Mutating a nanobody against ATP synthase F0 subunit 6

The target was ATP synthase F0 subunit 6 from Bacillaceae: MKNTYKYIFLMTIIPWLSVPFIGSKTFKRFLPGSLFMCFYLIVEGMIAQKKKWWWFPIGIKPNIVGEFPLIFGPFLVGSIWILKYTYGKFALYFKTNLLIDAFFTYLMIPCLKKIGYVSLVRLSKFRLSFLFLIKSVVMYLFQYFYEKFRNQRRMESILER

The starting nanobody, numbered sequentially along the chain, was: QVQLVQSGGGLVQAGGSLRLSCAASVRIEDLLPMGWYRQAPGKQRELVADITNVGFTNYADSGKGRFTISRDNAKNTVYLQMNRLKPEDTAVYYCHALIEGDEPSVAWGQGTQVTVSS

Computed backbone of the complex, before any changes:
């Protein structure tokens, strides 16, 4: 119980220690897609609380706040790393997300349950993995259109000056 | 300094084909989109096509289905294959590259004339 908050703190902070190795240009490039994914996960979490898909038995109210260490720690930083190595190669991006989502769903969720952080209630592990794959496709599409719009706007601004 | 050197172009009959080339002085993987604008007499410069450093393409409606943009990272060169050319395609074609920095900027090629006769 007392060690649960220590493990949550480490889980949140340790991914951020990797940020200097990403590179500042890469971090700024992929941050918009990763932040959109965080927003998507918050909305999904509101739905999940209403439908009882999962629960965070850590005593924080509202229960959705229990997901924030995952969202703003390993999910945010991890998505930037995935985009760094796989953006532009959709097949590799999809396969990489499939493997990571399976690892999280089938290995990390049991560990996080054992430390008292989270448990699946009404949602199966397979359905959780499927939701993560949908999210990853949505994040890729958001990053693609964000860059397309940004580059078009920059060119128009330069040409009109 | 990023320098863009264009080649190709010239006079061709309607229905013909041309391939434009644009060689960069730096690695094209490091440039955010490269591509072509064109400027016909009495008109403003308009986008023809561009390609991002990861390979995503964008085409203007006027050339969609007829023009193909591609890249060769080994040669630091971007290509515009123009097929089924029309007299309306007559213009000066300028290669460009968007350069990432504190202030975004654009490198332009020297321009090449494409003339399509009927």
């Amino acid at each position: 119980m007392k060690n649960t908050y220590k493990y949550i703190f480490l889980m949140t902070i340790i991914p951020w220690l990797s940020v200097p190795f990403i590179g500042s240009k890469t971090f700024k490039r992929f941050l918009p897609g990763s932040l959109f994914m965080c927003f998507y996960l918050i909305v999904e979490g509101m739905i999940a609380q209403k439908k009882k898909w999962w629960w965070f038995p850590i005593g924080i109210k509202p229960n959705i706040v229990g997901e924030f260490p995952l969202i703003f720690g390993p999910f945010l930083v991890g998505s930037i790393w995935i985009l760094k190595y796989t953006y532009g190669k959709f097949a590799l991006y999809f396969k990489t997300n499939l493997l990571i989502d399976a690892f999280f769903t089938y290995l990390m969720i049991p560990c996080l349950k054992k430390i008292g952080y989270v448990s699946l209630v009404r949602l199966s592990k397979f359905r959780l993995s499927f939701l993560f794959l949908i999210k990853s496709v949505v994040m890729y599409l958001f990053q693609y259109f964000y860059e397309k719009f940004r580059n078009q706007r920059r060119m128009e601004s330069i040409l009109e000056r | 300094q990023v320098q863009l050197v264009q080649s190709g172009g010239g006079l061709v009959q309607a229905g013909g084909s041309l391939r434009l080339s644009c060689a960069a002085s730096v690695r094209i993987e490091d440039l955010l989109p490269m591509g072509w604008y064109r400027q016909a007499p009495g008109k403003q410069r308009e986008l023809v096509a561009d390609i991002t450093n990861v390979g995503f393409t964008n085409y203007a409606d006027s050339g969609k289905g007829r023009f193909t943009i591609s890249r060769d990272n080994a040669k630091n060169t971007v290509y515009l294959q123009m097929n089924r050319l029309k007299p309306e395609d007559t213009a000066v074609y300028y290669c460009h590259a968007l350069i990432e920095g504190d202030e975004p900027s654009v490198a332009w090629g020297q321009g090449t004339q494409v003339t399509v006769s009927s």

Each effect described here rests on a prediction of the complex, so structures and outcomes alike were computed rather than measured.

The first mutant combined Phe56 to Thr in CDR2 with Ser105 to Trp in CDR3, and predicted affinity decreased sharply. In the starting design, Phe56 lay against target Tyr87, Gly88, Tyr140 and Tyr144, while Ser105 only grazed target Ile158. The mutant could not be placed reliably on the target. Removing a ring from an aromatic patch was a plausible cause, although the two mutations were not separated.

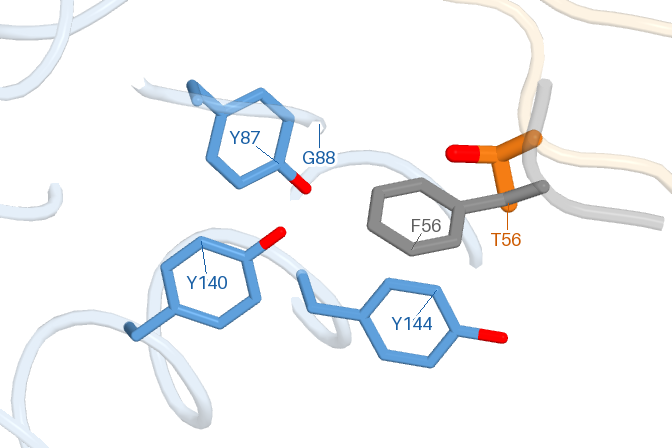
Phe56 to Thr is shown beside target Tyr87, Gly88, Tyr140 and Tyr144, with the old side chain gray, the new one orange and target residues blue. Dashes in these pictures mark polar contacts in a single prediction; some don't hold up in repeat predictions, and the text doesn't count them.

Pro33 to Thr in CDR1, paired with Val106 to Ala in CDR3, was predicted to be severely damaging. Pro33 had rested on target Asn151, and Val106 on target Met155 and Ile158. Alanine offers less nonpolar surface than valine, but with no dependable model of the complex the explanation remained uncertain.

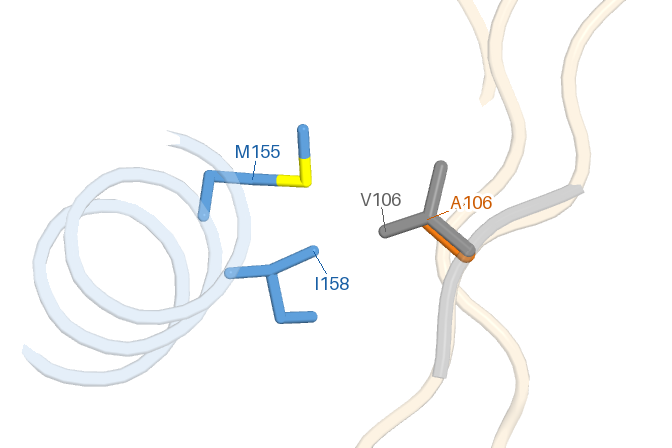
Val106 to Ala is shown near target Met155 and Ile158, with the mutant laid onto the earlier design's pose.

Changing Glu100 to Trp in CDR3 was predicted to destabilize the complex greatly. The glutamate had formed a salt bridge with target Arg154, which a neutral indole ring cannot replace. Again no clear binding arrangement emerged, suggesting that the starting design relied on this charge pair.

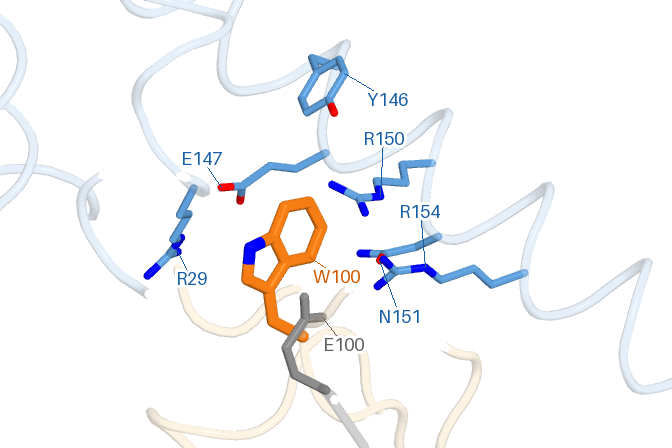
Glu100 to Trp is shown among target Arg29, Tyr146, Glu147, Arg150, Asn151 and Arg154.

With Pro33 to Gln, predicted affinity increased. Proline had packed against target Asn151, whereas glutamine only brushed that residue and target Met155, so the contacts did not explain the gain. This mutant replaced the starting design as the template, the best design so far and the basis for further mutations.

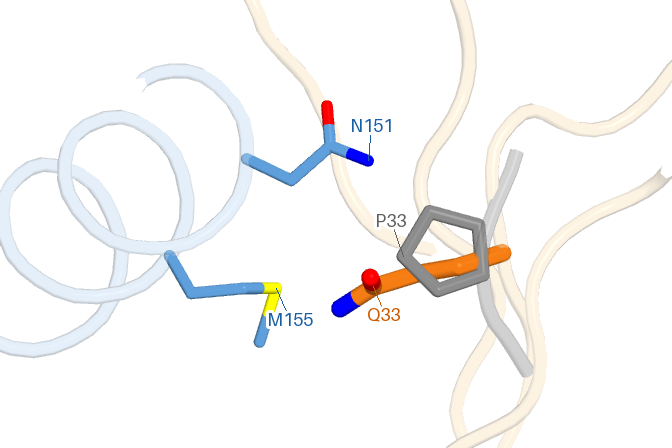
Pro33 to Gln is shown next to target Asn151 and Met155.

Phe56 to Ile together with Ser105 to Asn was predicted to be highly damaging. Isoleucine kept contact with target Tyr87 and Tyr144 but not Gly88 or Tyr140, and Asn105, like serine, scarcely reached target Ile158. Gln33 gained a hydrogen bond to target Asn151 and Glu100 settled against target Lys25, without rescuing the mutant. A branched side chain probably covered the aromatic patch less well than a flat ring.

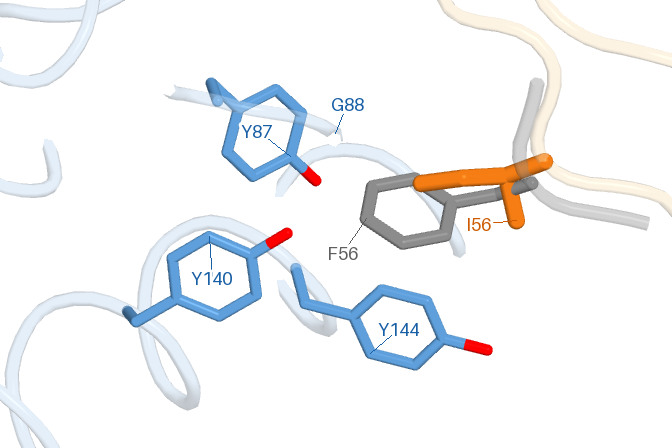
Phe56 to Ile is shown with target Tyr87, Gly88, Tyr140 and Tyr144.

Predicted affinity decreased when Leu32 to Ala in CDR1 was combined with Phe56 to Trp. Leu32 had lightly touched target Arg150, Asn151 and Arg154, and alanine only grazed Asn151. Of phenylalanine's partners, tryptophan retained just target Tyr144. Glu100 gained salt bridges to target Arg150 and Arg154, but these apparently did not offset the lost packing.

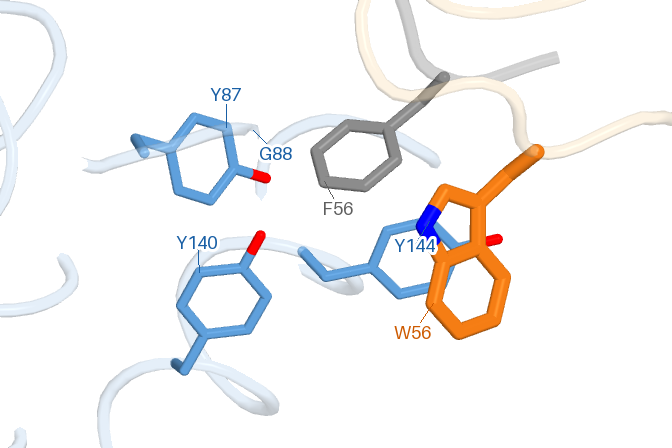
Phe56 to Trp is shown facing target Tyr87, Gly88, Tyr140 and Tyr144.

The CDR2 mutation Asn58 to Leu was predicted to destabilize the complex strongly. It exchanged a glancing contact with target Lys148 for one with target Gln152. Gln33 gained packing and a hydrogen bond with target Asn151, while Phe56 lost target Gly88. Leucine may have suited these polar surroundings poorly and disturbed the neighboring ring.

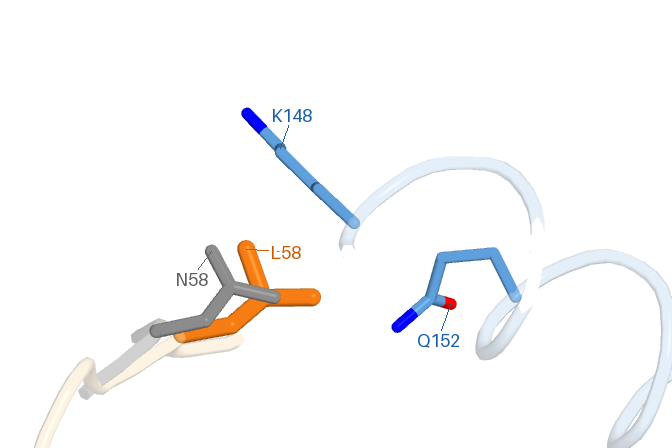
Asn58 to Leu is shown near target Lys148 and Gln152.

The next mutant carried Asn53 to Asp in CDR2 and Glu100 to Trp, and predicted affinity increased greatly. The hydrogen bond from Asn53 to target Arg29 became a salt bridge, although the new negative charge also lay near target Glu147. Glu100 had no stable partner in the template, whereas Trp100 packed against target Lys25 and Arg29, whose long side chains can lie along an aromatic face. The backbone of Gly101 also gained a hydrogen bond to target Arg154.

The same tryptophan had been predicted to be damaging in the starting design, where it removed a salt bridge. Here there was none to lose, which may explain the difference, though neither mutation could be credited alone. Both were carried into the new template.

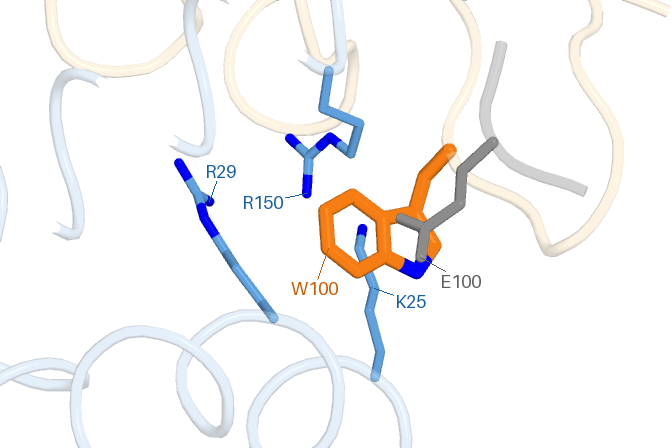
Glu100 to Trp is shown with target Lys25, Arg29 and Arg150.

Ser105 to Tyr was predicted to be damaging. The larger side chain still made only marginal contact with target Ile158. Elsewhere, Trp100 traded target Arg29 for Arg150, Gly101 lost its hydrogen bond to target Arg154, and Pro104 came away from Ile158. The added bulk seemed to rearrange CDR3 without supplying useful packing of its own.

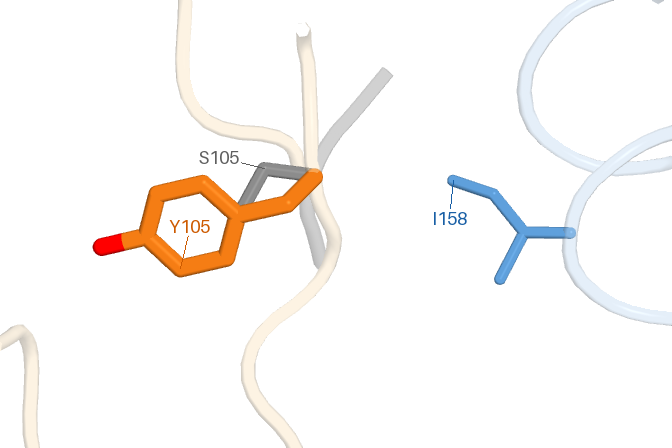
Ser105 to Tyr is shown beside target Ile158.

Lengthening Val106 to Leu decreased predicted affinity. Both residues packed on target Met155 and Ile158, but the framework residue Trp108 lost its contact with Met155. The extra carbon may have crowded a neighbor that shared the same hydrophobic surface.

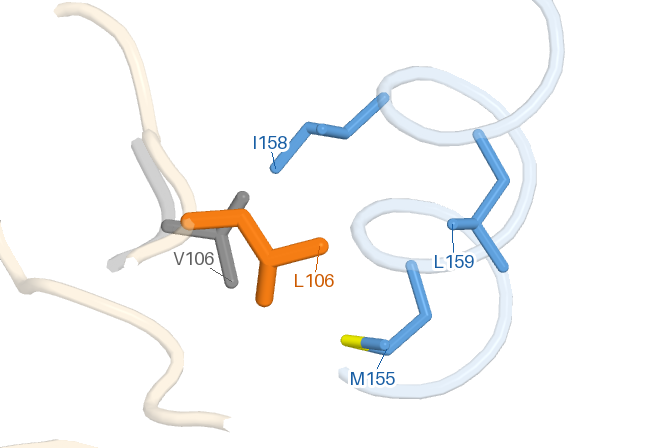
Val106 to Leu is shown against target Met155, Ile158 and Leu159.

A large decrease in predicted affinity followed Gln33 to Ser combined with Val54 to Thr in CDR2. Serine kept a faint contact with target Asn151 but no longer reached Met155. Threonine sat against target Tyr87 and Gly88 just as valine had. Placing a hydroxyl where a methyl group had packed could carry a desolvation cost, but these small changes did not clearly account for the result.

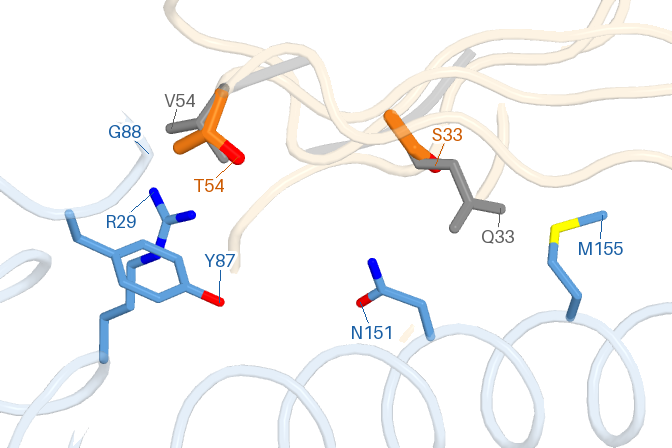
Val54 to Thr and Gln33 to Ser are shown with target Arg29, Tyr87, Gly88, Asn151 and Met155.

Leu98 to Trp in CDR3 was predicted to be very damaging. Tryptophan contacted the same target residues as leucine, namely Asn151, Arg154 and Met155, while Val106 lost its packing on Met155. The ring was probably too large for a site that leucine already filled.

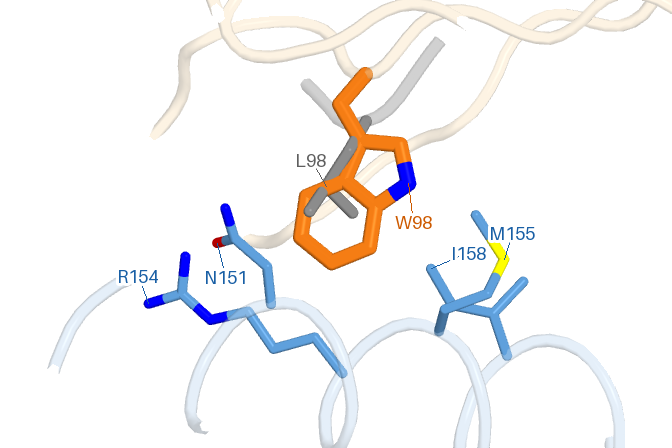
Leu98 to Trp is shown among target Asn151, Arg154, Met155 and Ile158.

At the same position, Leu98 to Asn was predicted to destabilize the complex. The polar side chain kept target Met155 but gave up packing on Asn151 and Arg154. Taken with the tryptophan mutant, this suggested a need for a nonpolar residue of moderate size.

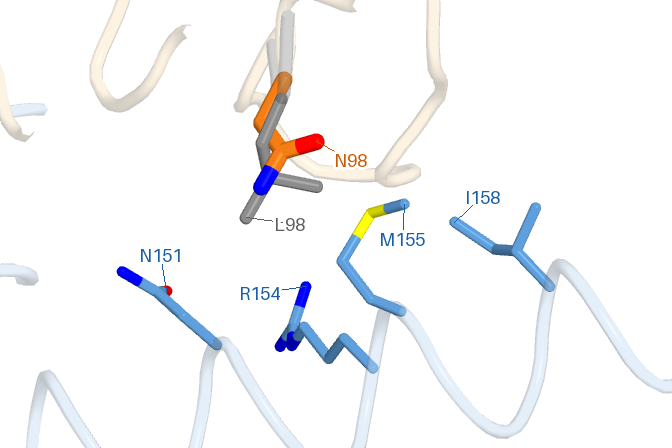
Leu98 to Asn is shown with target Asn151, Arg154, Met155 and Ile158.

Pro104 to Asn and Val106 to Pro, made together in CDR3, decreased predicted affinity. Pro104 had packed on target Arg154 and Ile158, whereas asparagine merely skimmed Arg154 and Arg161. Pro106 retained target Ile158 but not Met155. Glu103 gained a salt bridge to target Arg154 as Gly101 lost its hydrogen bond there. Because proline restricts the backbone, moving it may have reshaped the loop.

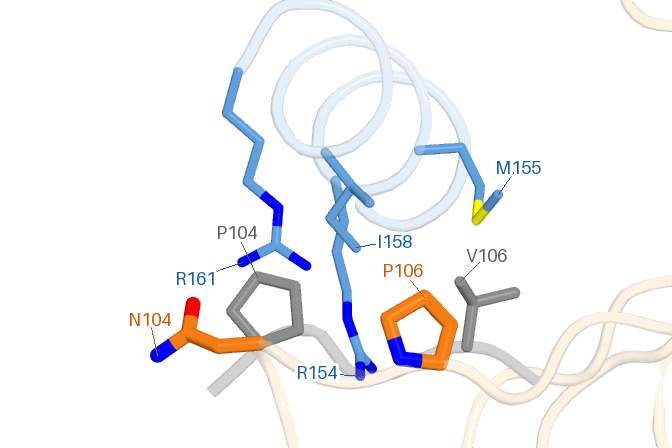
Pro104 to Asn and Val106 to Pro are shown near target Arg154, Met155, Ile158 and Arg161.

Leu32 to Ala, this time alone, was predicted to be advantageous. The light contacts of leucine with target Arg150, Asn151 and Arg154 shrank to a touch on Asn151, and the backbone of Asp102 gained a hydrogen bond to Arg154. The smaller side chain may have left room for CDR3 to settle around this arginine. The result also pointed to Trp56 as the liability in the earlier pairing, although that template differed. Ala32 was kept in the template.

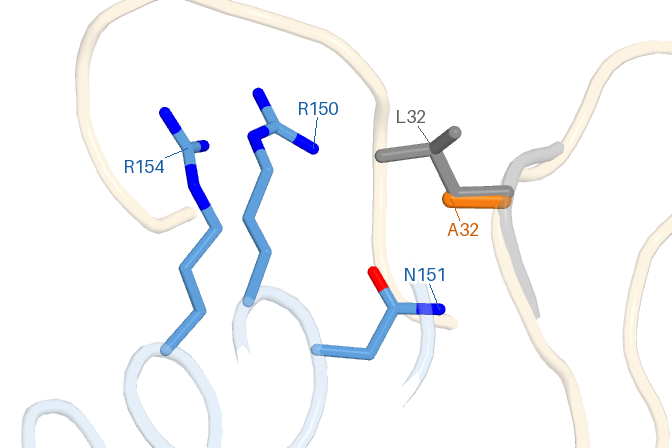
Leu32 to Ala is shown beside target Arg150, Asn151 and Arg154.

Phe56 to Trp with Gly101 to Tyr in CDR3 was predicted to destabilize the complex severely. Here tryptophan preserved the contacts with target Tyr87, Gly88, Tyr140 and Tyr144. Tyr101 packed against target Arg29 and Arg150, but the backbone hydrogen bonds from positions 101 and 102 to target Arg154 disappeared, and Pro104 lost target Ile158. Glycine may have allowed a loop shape that tyrosine could not, though a cost from Trp56 was also possible.

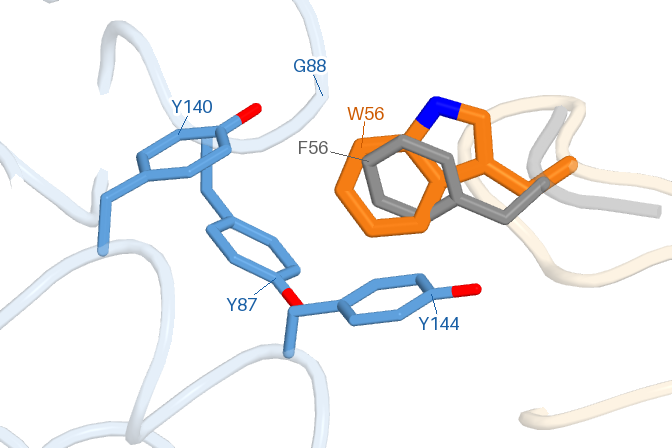
Phe56 to Trp is shown against target Tyr87, Gly88, Tyr140 and Tyr144.

The best design overall therefore carried Leu32 to Ala, Pro33 to Gln, Asn53 to Asp and Glu100 to Trp. It had a confidently modelled interface and a predicted affinity far above that of the starting nanobody.

Its sequence was: QVQLVQSGGGLVQAGGSLRLSCAASVRIEDLAQMGWYRQAPGKQRELVADITDVGFTNYADSGKGRFTISRDNAKNTVYLQMNRLKPEDTAVYYCHALIWGDEPSVAWGQGTQVTVSS

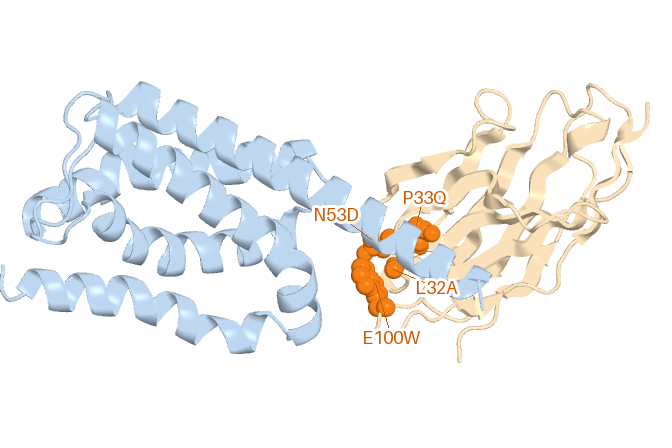
The whole final complex is shown with the target pale blue, the binder pale orange and the side chains that differ from the start as orange spheres.

Against this target, the predictions favored close nonpolar packing on the helix bearing Met155, Ile158 and Leu159, supplied by the binder's Tyr37, His96, Leu98, Pro104, Val106 and Trp108. They also favored Val54 and Phe56 on the patch around target Tyr87, where every mutant replacing the phenylalanine fared worse, though always with a second mutation. Target Arg29 and Lys25 were best served by aspartate at binder position 53 together with tryptophan at 100. Target Arg154 took hydrogen bonds from the backbone of binder residues 101 to 103, in a design with glycine at 101, a small residue at 32 and glutamine at 33. The predictions argued against extra bulk at binder positions 98, 105 and 106, a polar residue at 98, leucine at 58, and changes that drew the CDR3 backbone away from target Arg154.